# An antibody Fv against ADP-ribosylation factor-like protein 3

The surface this antibody covered on ADP-ribosylation factor-like protein 3 took in a short helix, the loop after it, an adjoining strand and part of the C-terminal helix. All structures and binding outcomes described here came from computation, not measurement.

Target: MGLLSILRKLKSAPDQEVRILLLGLDNAGKTTLLKQLASEDISHITPTQGFNIKSVQSQGFKLNVWDIGGQRKIRPYWRNYFENTDILIYVIDSADRKRFEETGQELAELLEEEKLSCVPVLIFANKQDLLTAAPASEIAEGLNLHTIRDRFWQIQSCSALTGEGVQDGMNWVCKNVSAKKK

Starting Fv: VH: EVQLVESGGGLVQPGGSLRLSCVASGLTISNYAMSWVRQAPGKGLEWVSAILPNGGYTYYSDSVKGRFTISRDSSMNTLYLQMDSLRVEDTAVYFCARPLYDDSVVSNQSEFLLAYWGQGTLVTVSS VL: QSVVTQPPSVSAAPGQKVTISCSGGSFSRGGLYVSWYQQLPGTAPKLLIYDNDDRPSGIPDRFSGSKSGTSATLDITGLQTGDEADYYCGTGDLKENSLVFGGGTKLTVL

The two are predicted to dock like this:
């Protein structure tokens, strides 16, 4: 429940902000997930101009959220949001198998971004409340996640709608932010 | 109750072959990234091989790569290790092991958190 | 490829505390997760600690783990004669998609 309280317990730099990108295709469930993550402790939700980017600021962290597919011509304008990113969270609709190739390509291109070099990646295999959802292992194989050898990654089954699995994914985030700051 | 029971160990000459089996109960083996770990007499643990839940990826230590093949049969709920071109240094107790997490969590770390272990089966390679 | 180093043995009296170290020549800053295994004489290993400091259900809190930079430790407090065992740390190797165990530490309870 208290993702923000967990992140605030990170000791190494009390005035230093934890910067999180929350990305994925449209309809992956990012908005619902954002509400789960921020339900207790959001101070500001600010739409950004011209790029459909939502910024969420709370004491000790900042999230930037946007749809990644279909926006290739504005991709150079994303650079500033990549700078100093601590964690990438990538959200997949596990029941939308027709878009697995598309989302896999977008993720692969993100991981090639120089400004995201070695940034740990949490992938939420979202919408596991749906009977047709692919398990996280099937998505991992289909997206060739095991070929990623330059960073830590985890794919986590979850439902942003029910909250199931979200805390486990965020516990992974906390461990990876802590390990980096040591 | 989770149980893993290895079998198929025995005495074999160098250059020979042996197939180990690990029968699982209390779990569906195809939901887990299963591993083989060995321990030579009086020595430490050495990870040997793993197979991921969908079976699309298999991993091997350098010491066995090209000689050993991990596989499973979901209908028999059984993990296998086919060992070919055996060497004296392959003499060990072989354990099968299941990770802590099922296929709802996959990472480049989680498949190596070996929470459940069988009793082991002894393989002796000697002339 | 990477070597994970543990002291070959440690000892202490019942009721005391012991610390077992684990370090890797290739431990990278900010990424490696360490697990700890107990192997009682004549038995299979048992997972004690995962993700540096988490305990599986059923492991008493007198077993604790930590990781700092290039090393990890297993602390055992309130030593009991039944704690006499071999202890192994393990870590993943990102480059090889493999598990590497330390050489093991024999704990003797005197």
């Amino acid at each position: 429940m208290g993702l923000l309280s967990i992140l605030r317990k990170l000791k190494s730099a009390p005035d230093q902000e934890v910067r999180i990108l929350l990305l994925g295709l449209d309809n992956a469930g990012k908005t619902t997930l954002l509400k789960q993550l921020a339900s207790e402790d959001i101070s500001h939700i600010t739409p950004t101009q011209g790029f459909n980017i939502k910024s969420v600021q709370s004491q000790g962290f900042k999230l930037n959220v946007w749809d990644i597919g279909g926006q290739r011509k504005i991709r150079p304008y994303w650079r500033n949001y990549f700078e100093n990113t601590d964690i990438l969270i990538y959200v997949i609709d596990s029941a939308d198998r027709k878009r697995f190739e598309e989302t896999g390509q977008e993720l692969a291109e993100l991981l090639e971004e120089e400004k995201l070099s070695c940034v740990p990646v949490l992938i939420f295999a979202n919408k596991q409340d749906l009977l047709t959802a692919a398990p996280a292992s099937e998505i991992a194989e289909g997206l060739n996640l095991h070929t990623i050898r330059d960073r830590f990654w985890q794919i986590q089954s979850c439902s942003a709608l029910t909250g199931e699995g979200v805390q486990d994914g965020m516990n992974w985030v906390c461990k990876n932010v802590s390990a980096k700051k040591k | 109750e989770v149980q893993l029971v290895e079998s198929g160990g025995g005495l074999v000459q160098p250059g020979g072959s042996l197939r180990l089996s690990c029968v699982a109960s209390g779990l569906t083996i195809s939901n887990y990234a299963m591993s083989w770990v060995r321990q030579a007499p009086g020595k430490g643990l050495e990870w040997v091989s793993a197979i991921l839940p969908n079976g699309g990826y298999t991993y091997y230590s350098d010491s066995v790569k090209g000689r050993f093949t991990i596989s499973r049969d979901s209908s028999m709920n059984t993990l296998y290790l086919q060992m070919d071109s055996l060497r004296v240094e392959d003499t060990a107790v072989y354990f099968c092991a299941r990770p802590l997490y099922d296929d709802s969590v996959v990472s480049n770390q989680s498949e190596f958190l070996l929470a459940y272990w069988g009793q082991g089966t002894l393989v002796t390679v000697s002339s | 490829q990477s070597v994970v180093t543990q002291p070959p043995s440690v000892s202490a009296a019942p009721g005391q505390k012991v610390t077992i170290s684990c370090s890797g020549g290739s431990f990278s800053r900010g990424g490696l997760y360490v697990s700890w295994y107990q192997q009682l004489p004549g038995t299979a290993p048992k997972l004690l600690i995962y993700d540096n400091d988490d305990r599986p259900s059923g492991i008493p809190d007198r077993f604790s783990g930590s990781k700092s930079g290039t090393s990890a430790t297993l602390d055992i407090t309130g030593l009991q004669t039944g704690d006499e065992a071999d202890y192994y740390c393990g870590t993943g190797d990102l480059k090889e998609n493999s598990l590497v165990f330390g050489g093991g530490t024999k704990l003797t309870v005197l």

Residues are numbered sequentially along each chain, without an antibody numbering scheme. In the starting model, CDR-H2 lay against target Ser137, Glu141 and His146, while CDR-H3 followed the strand from Trp153 to Ser157. VL reached target Arg149, Phe152 and Lys175. This design was the first baseline, and any variant that ranked better took its place.

## The strand and the rim of the site

Trial 1 combined VH S107D + VL D53E. VH Ser107 had rested against target Gln154, and VL Asp53 had formed a salt bridge with target Lys175. The pair ranked worse and was dropped. Asp107 hydrogen-bonded to Gln154, but Glu53 found no stable partner, and VL Asp51 bridged to Lys175 instead. Either substitution could have been responsible.

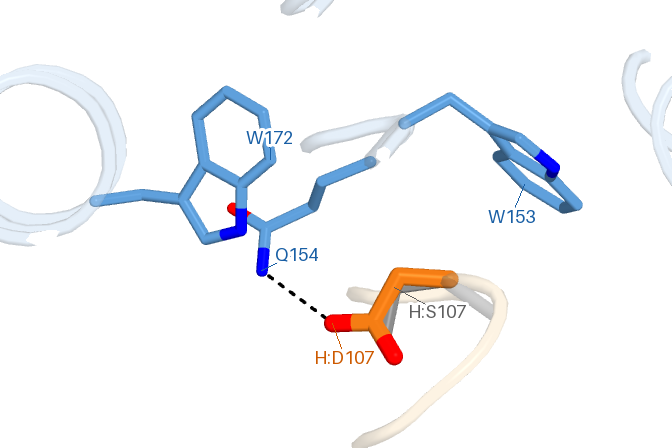
VH S107D near target Trp153, Gln154 and Trp172, with the old side chain gray, the new one orange and target residues blue. Here and below, any dashes link polar atoms that lie close in one sampled model; the text goes by what most predictions agree on, which may be fewer bonds.

In trial 2, VH G56E replaced a glycine whose backbone hydrogen-bonded to target Glu141. The ranking was about the same, so the baseline stayed. Glu56 made no lasting contact, suggesting that the glycine's bond mattered little.

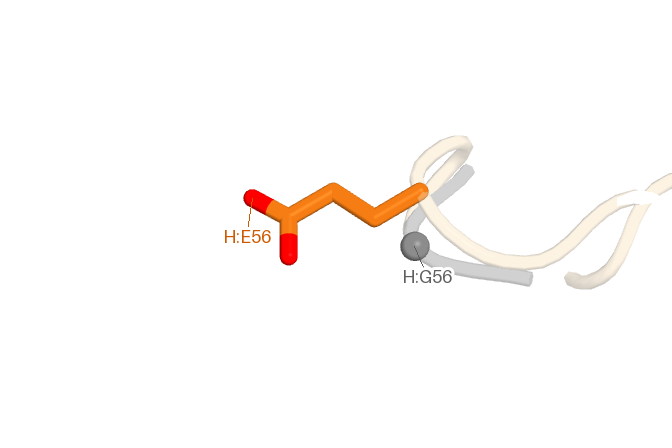
VH G56E, with the old binder overlaid on the new pose and no target residue near enough to draw.

## The helix and loop around His146

Trial 3 made VL N97L, where the asparagine had only grazed target His146 and Arg149. The variant matched the baseline in silico and was not kept. Leucine lay against Arg149, but VH Asn54 lost its hydrogen bond to target Glu141, perhaps offsetting any gain.

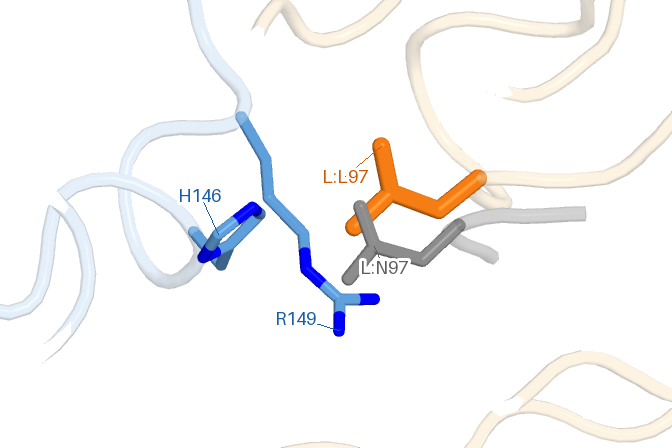
VL N97L beside target His146 and Arg149.

VH Y59E, in trial 4, replaced a tyrosine that had just brushed target His146. It outperformed the baseline in silico and was carried forward. Glu59 formed a salt bridge with target Arg149, and VH Tyr57 moved its hydrogen bond from target Asn144 to that arginine. Trading a little-used ring for a complementary charge probably explained the gain.

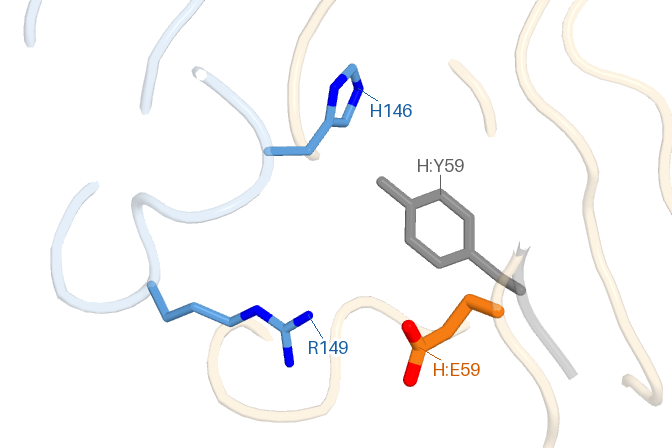
VH Y59E beside target His146 and Arg149.

Trial 5 paired VH Y57F + V106I. Tyr57 had touched target His146 and bonded to Arg149; Val106 had sat against target Ser137, Ala140, Trp153 and Ile155. The pair ranked better and became the baseline. Phe57, lacking the hydroxyl, gave up the bond and lay against Glu141 and His146. Ile106 kept valine's backbone bond to Ile155 and its packing, except with Ala140. A snugger nonpolar fit was plausible, but neither substitution was tested alone.

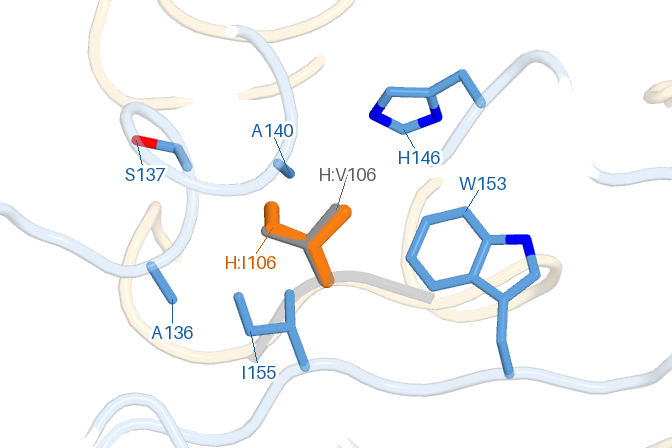
VH V106I among target Ala136, Ser137, Ala140, His146, Trp153 and Ile155.

## The heavy-chain loops along the strand and helix

Trial 6 made VH S107Q, enlarging the serine beside target Gln154. This design was expected to be a much weaker binder and was discarded. Glutamine still met Gln154, but VH Leu52 lost its packing on target His146. With trial 1, this suggested that side chains larger than serine might unsettle the loop's seating.

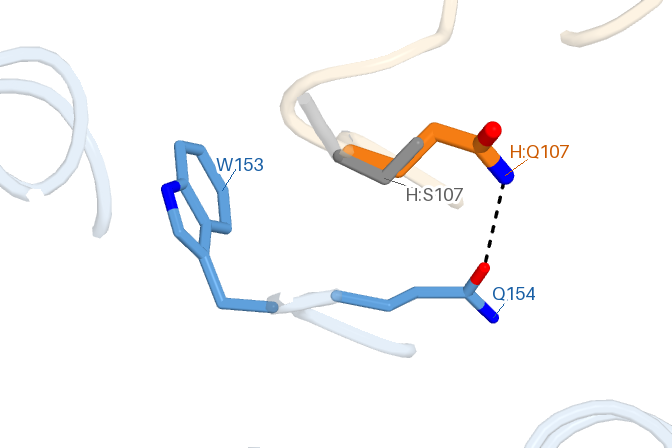
VH S107Q beside target Trp153 and Gln154.

In trial 7, VH L52S + V105Y replaced the leucine on target His146 and the valine on target Gln154. The combination underperformed in silico and was set aside. Tyr105 stayed on Gln154, whereas Ser52 scarcely reached His146, to which VH Glu111 now hydrogen-bonded. Lost nonpolar cover on the histidine may have been the cost, though the bulky tyrosine could also have hurt.

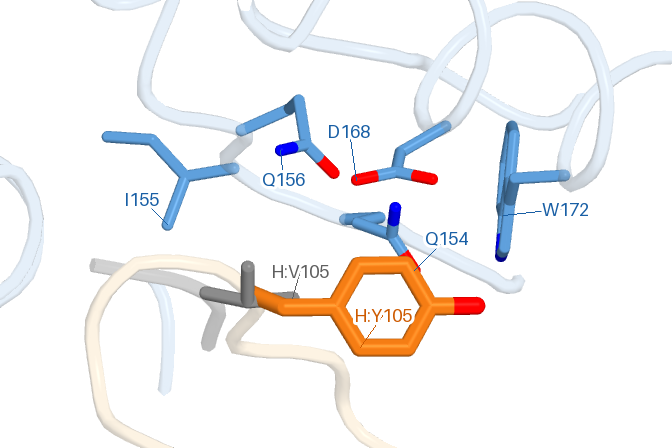
VH V105Y near target Gln154, Ile155, Gln156, Asp168 and Trp172.

VH D103Y followed in trial 8, at an aspartate now only skimming target Ala136 and Ser137. It ranked worse, leaving the baseline in place. Tyrosine settled against target Pro135 and Ser137, and VH Glu111 again bonded to target His146. These added contacts did not explain the decline.

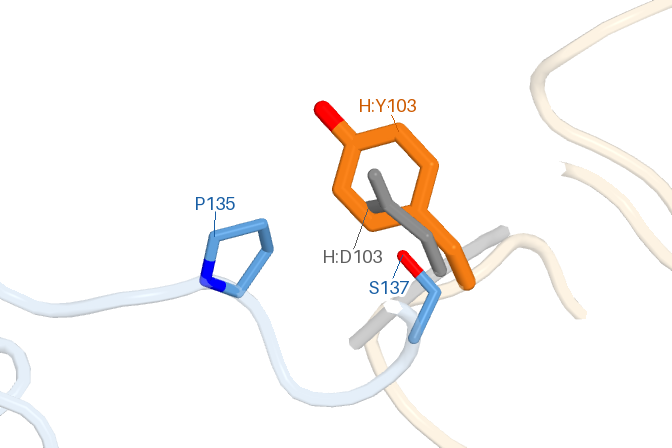
VH D103Y beside target Pro135 and Ser137.

Trial 9 introduced VH P53D, where proline had leaned on target Ser137. The variant was expected to be a stronger binder and became the baseline. Asp53 lay against target Glu141, a like-charge pairing that would normally repel. Elsewhere, VH Phe57 reached target Thr147, VH Glu111 bonded to target His146, and VL Asn97 bonded to that histidine's backbone. Removing the rigid proline may have let CDR-H2 settle differently, outweighing the repulsion.

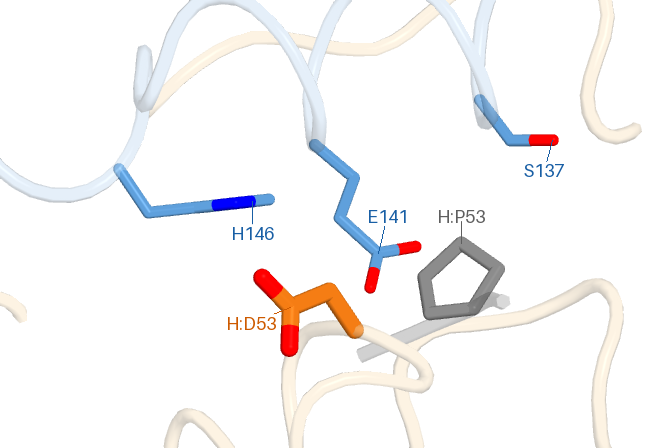
VH P53D near target Ser137, Glu141 and His146.

## The light chain and the flanks of CDR-H3

Trial 10 reversed a charge with VL K95E, at a lysine whose backbone bonded to target Arg149. The ranking held level, and lysine stayed. Glutamate made the same bond, which needs no particular side chain, and formed no salt bridge.

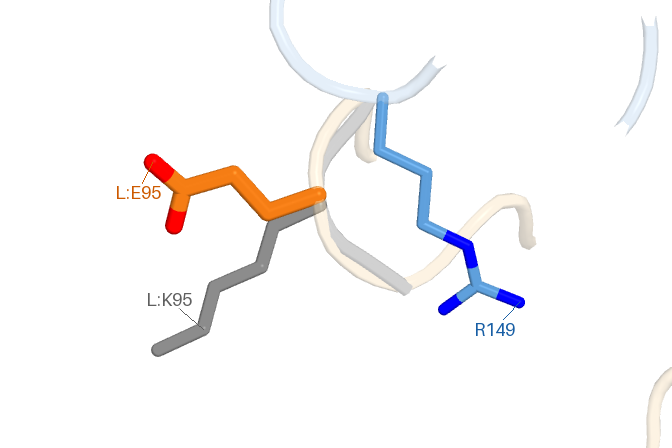
VL K95E beside target Arg149.

VL L32V, in trial 11, shortened a leucine lying on target Phe152. It performed about equally in silico and was not adopted. Valine hardly reached the ring, and VL Asn97 lost its bond to target His146. Other residues around Phe152 probably made the leucine dispensable.

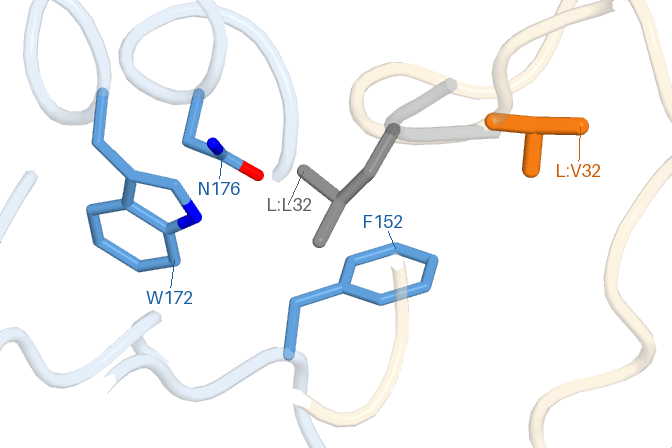
VL L32V near target Phe152, Trp172 and Asn176.

Trial 12 made VL D51G, removing an aspartate that was salt-bridged to target Lys175. A weaker binder was expected, and the baseline stood. Glycine offered Lys175 only a backbone hydrogen bond. VL Tyr33 gained a bond to target Asn176, but CDR-H2 lost contacts with target Glu141, and VL Lys95 with target Arg149. The charge pair may have helped hold the whole Fv in position.

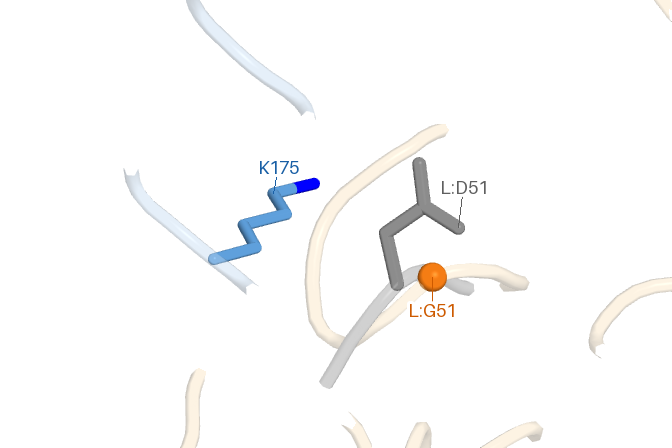
VL D51G beside target Lys175.

In trial 13, VH D103G + V105T altered the aspartate near target Ala136 and Ser137 and the valine on target Gln154. The pair ranked about the same and was not retained. Gly103 remained peripheral, while Thr105, shaped like valine but polar, kept Gln154 and hydrogen-bonded to target Gln156. VH Ser104 exchanged a backbone bond to target Ser157 for one to Gln156, so gains and losses may have balanced.

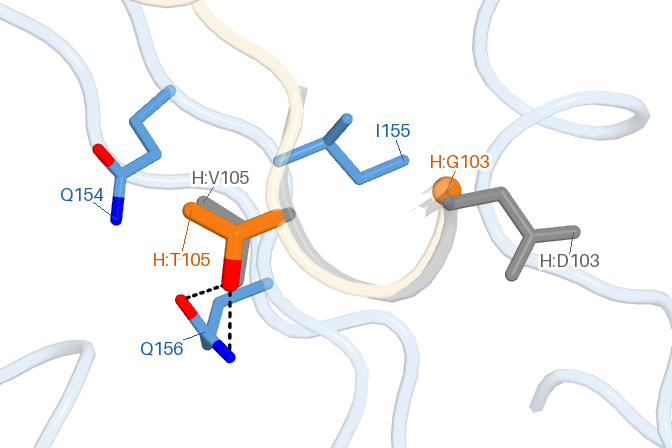
VH D103G + V105T, with target Gln154, Ile155 and Gln156.

Trial 14 tested VL D54I, at another aspartate bridged to target Lys175. Expected binding was essentially unchanged, and the aspartate stayed. Isoleucine made only glancing contact with the lysine. This bridge seemed expendable, perhaps because VL Asp51 still supplied a countercharge.

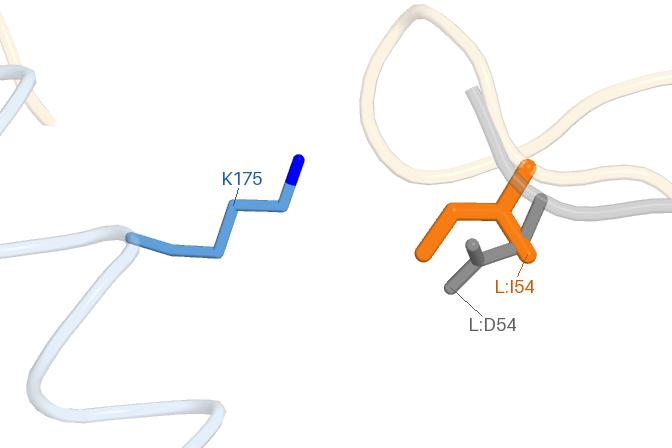
VL D54I beside target Lys175.

Trial 15 joined VH Q109V + VL K95E; the glutamine had lain on target Phe152, and the lysine's backbone had bonded to target Arg149. The pair tied with the baseline in silico and was left behind. Both contacts survived, suggesting that neither needed the original side chain. VL Tyr33 also reached Phe152, while VL Leu94 left Arg149.

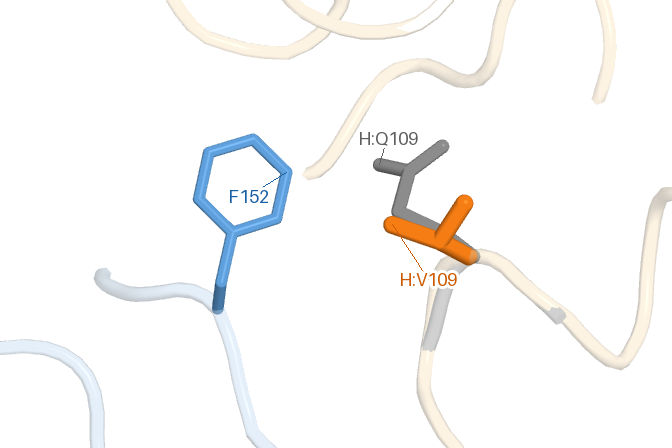
VH Q109V beside target Phe152.

VL Y33R, in trial 16, replaced a tyrosine resting on target Lys175. It ranked neither better nor worse, so tyrosine remained. Arginine only skirted target Trp172, Lys175 and Asn176, implying that the ring had contributed little.

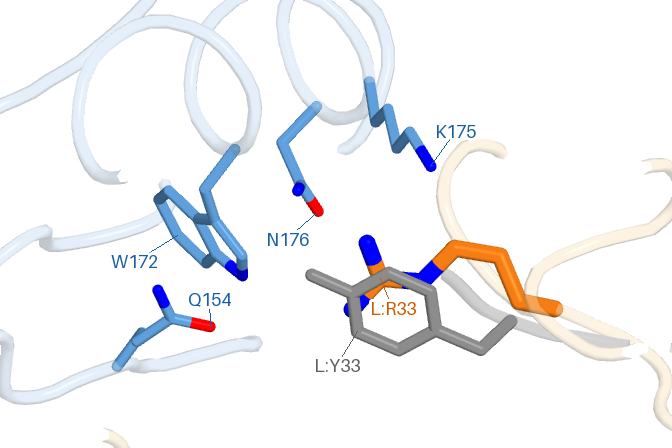
VL Y33R near target Gln154, Trp172, Lys175 and Asn176.

## CDR-H2 at His146

Trial 17 made VH L52I, swapping the leucine on target His146 for its isomer. The variant underperformed by a wide margin in silico and was dropped. Isoleucine still touched His146, but VH Glu111 lost its bond there, and VH Asp53 and Gly55 lost contact with target Glu141. Branching closer to the backbone may have displaced these neighbors. Together with trial 7, this pointed to a need for leucine's particular reach and shape.

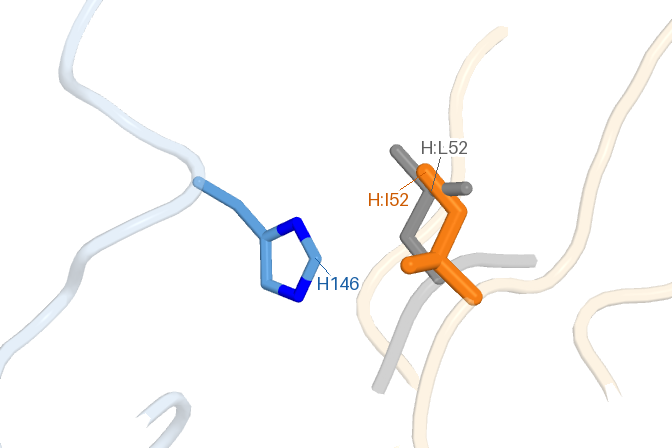
VH L52I beside target His146.

## What the target wanted from a binder

The best design, from trial 9, carried VH P53D + Y57F + Y59E + V106I. It ranked far better than the start, and its interface was predicted with confidence.

Final Fv: VH: EVQLVESGGGLVQPGGSLRLSCVASGLTISNYAMSWVRQAPGKGLEWVSAILDNGGFTEYSDSVKGRFTISRDSSMNTLYLQMDSLRVEDTAVYFCARPLYDDSVISNQSEFLLAYWGQGTLVTVSS VL: QSVVTQPPSVSAAPGQKVTISCSGGSFSRGGLYVSWYQQLPGTAPKLLIYDNDDRPSGIPDRFSGSKSGTSATLDITGLQTGDEADYYCGTGDLKENSLVFGGGTKLTVL

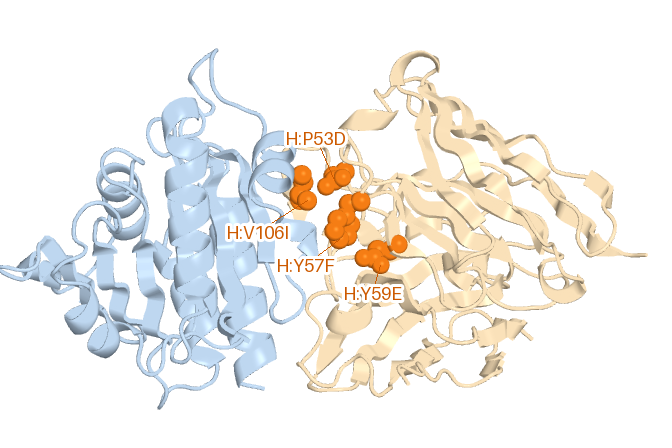
The final complex, with the target pale blue, the binder pale orange and side chains that differ from the start as orange spheres.

The predictions favored nonpolar cover on target His146 from VH Leu52 and Phe57, and acidic partners for the basic residues: VH Glu59 for target Arg149 and VL Asp51 for target Lys175. They preferred aspartate to proline at VH 53, possibly for reasons of loop shape.

Along the strand, the favored design used VH Ser104, Ile106 and Asn108 to bond backbone to backbone with target Ser157, Ile155 and Trp153, although positions 104 and 108 were never varied. Nonpolar Ile106, adopted together with Phe57, lay against Trp153 and Ile155, and a small serine at VH 107 sat beside target Gln154.

The substitutions tried at VH 56 and 109 and at VL 32, 33, 54, 95 and 97 made little difference. The predictions argued against reshaping VH Leu52, enlarging VH Ser107, placing tyrosine at VH 103 or removing the VL Asp51 side chain.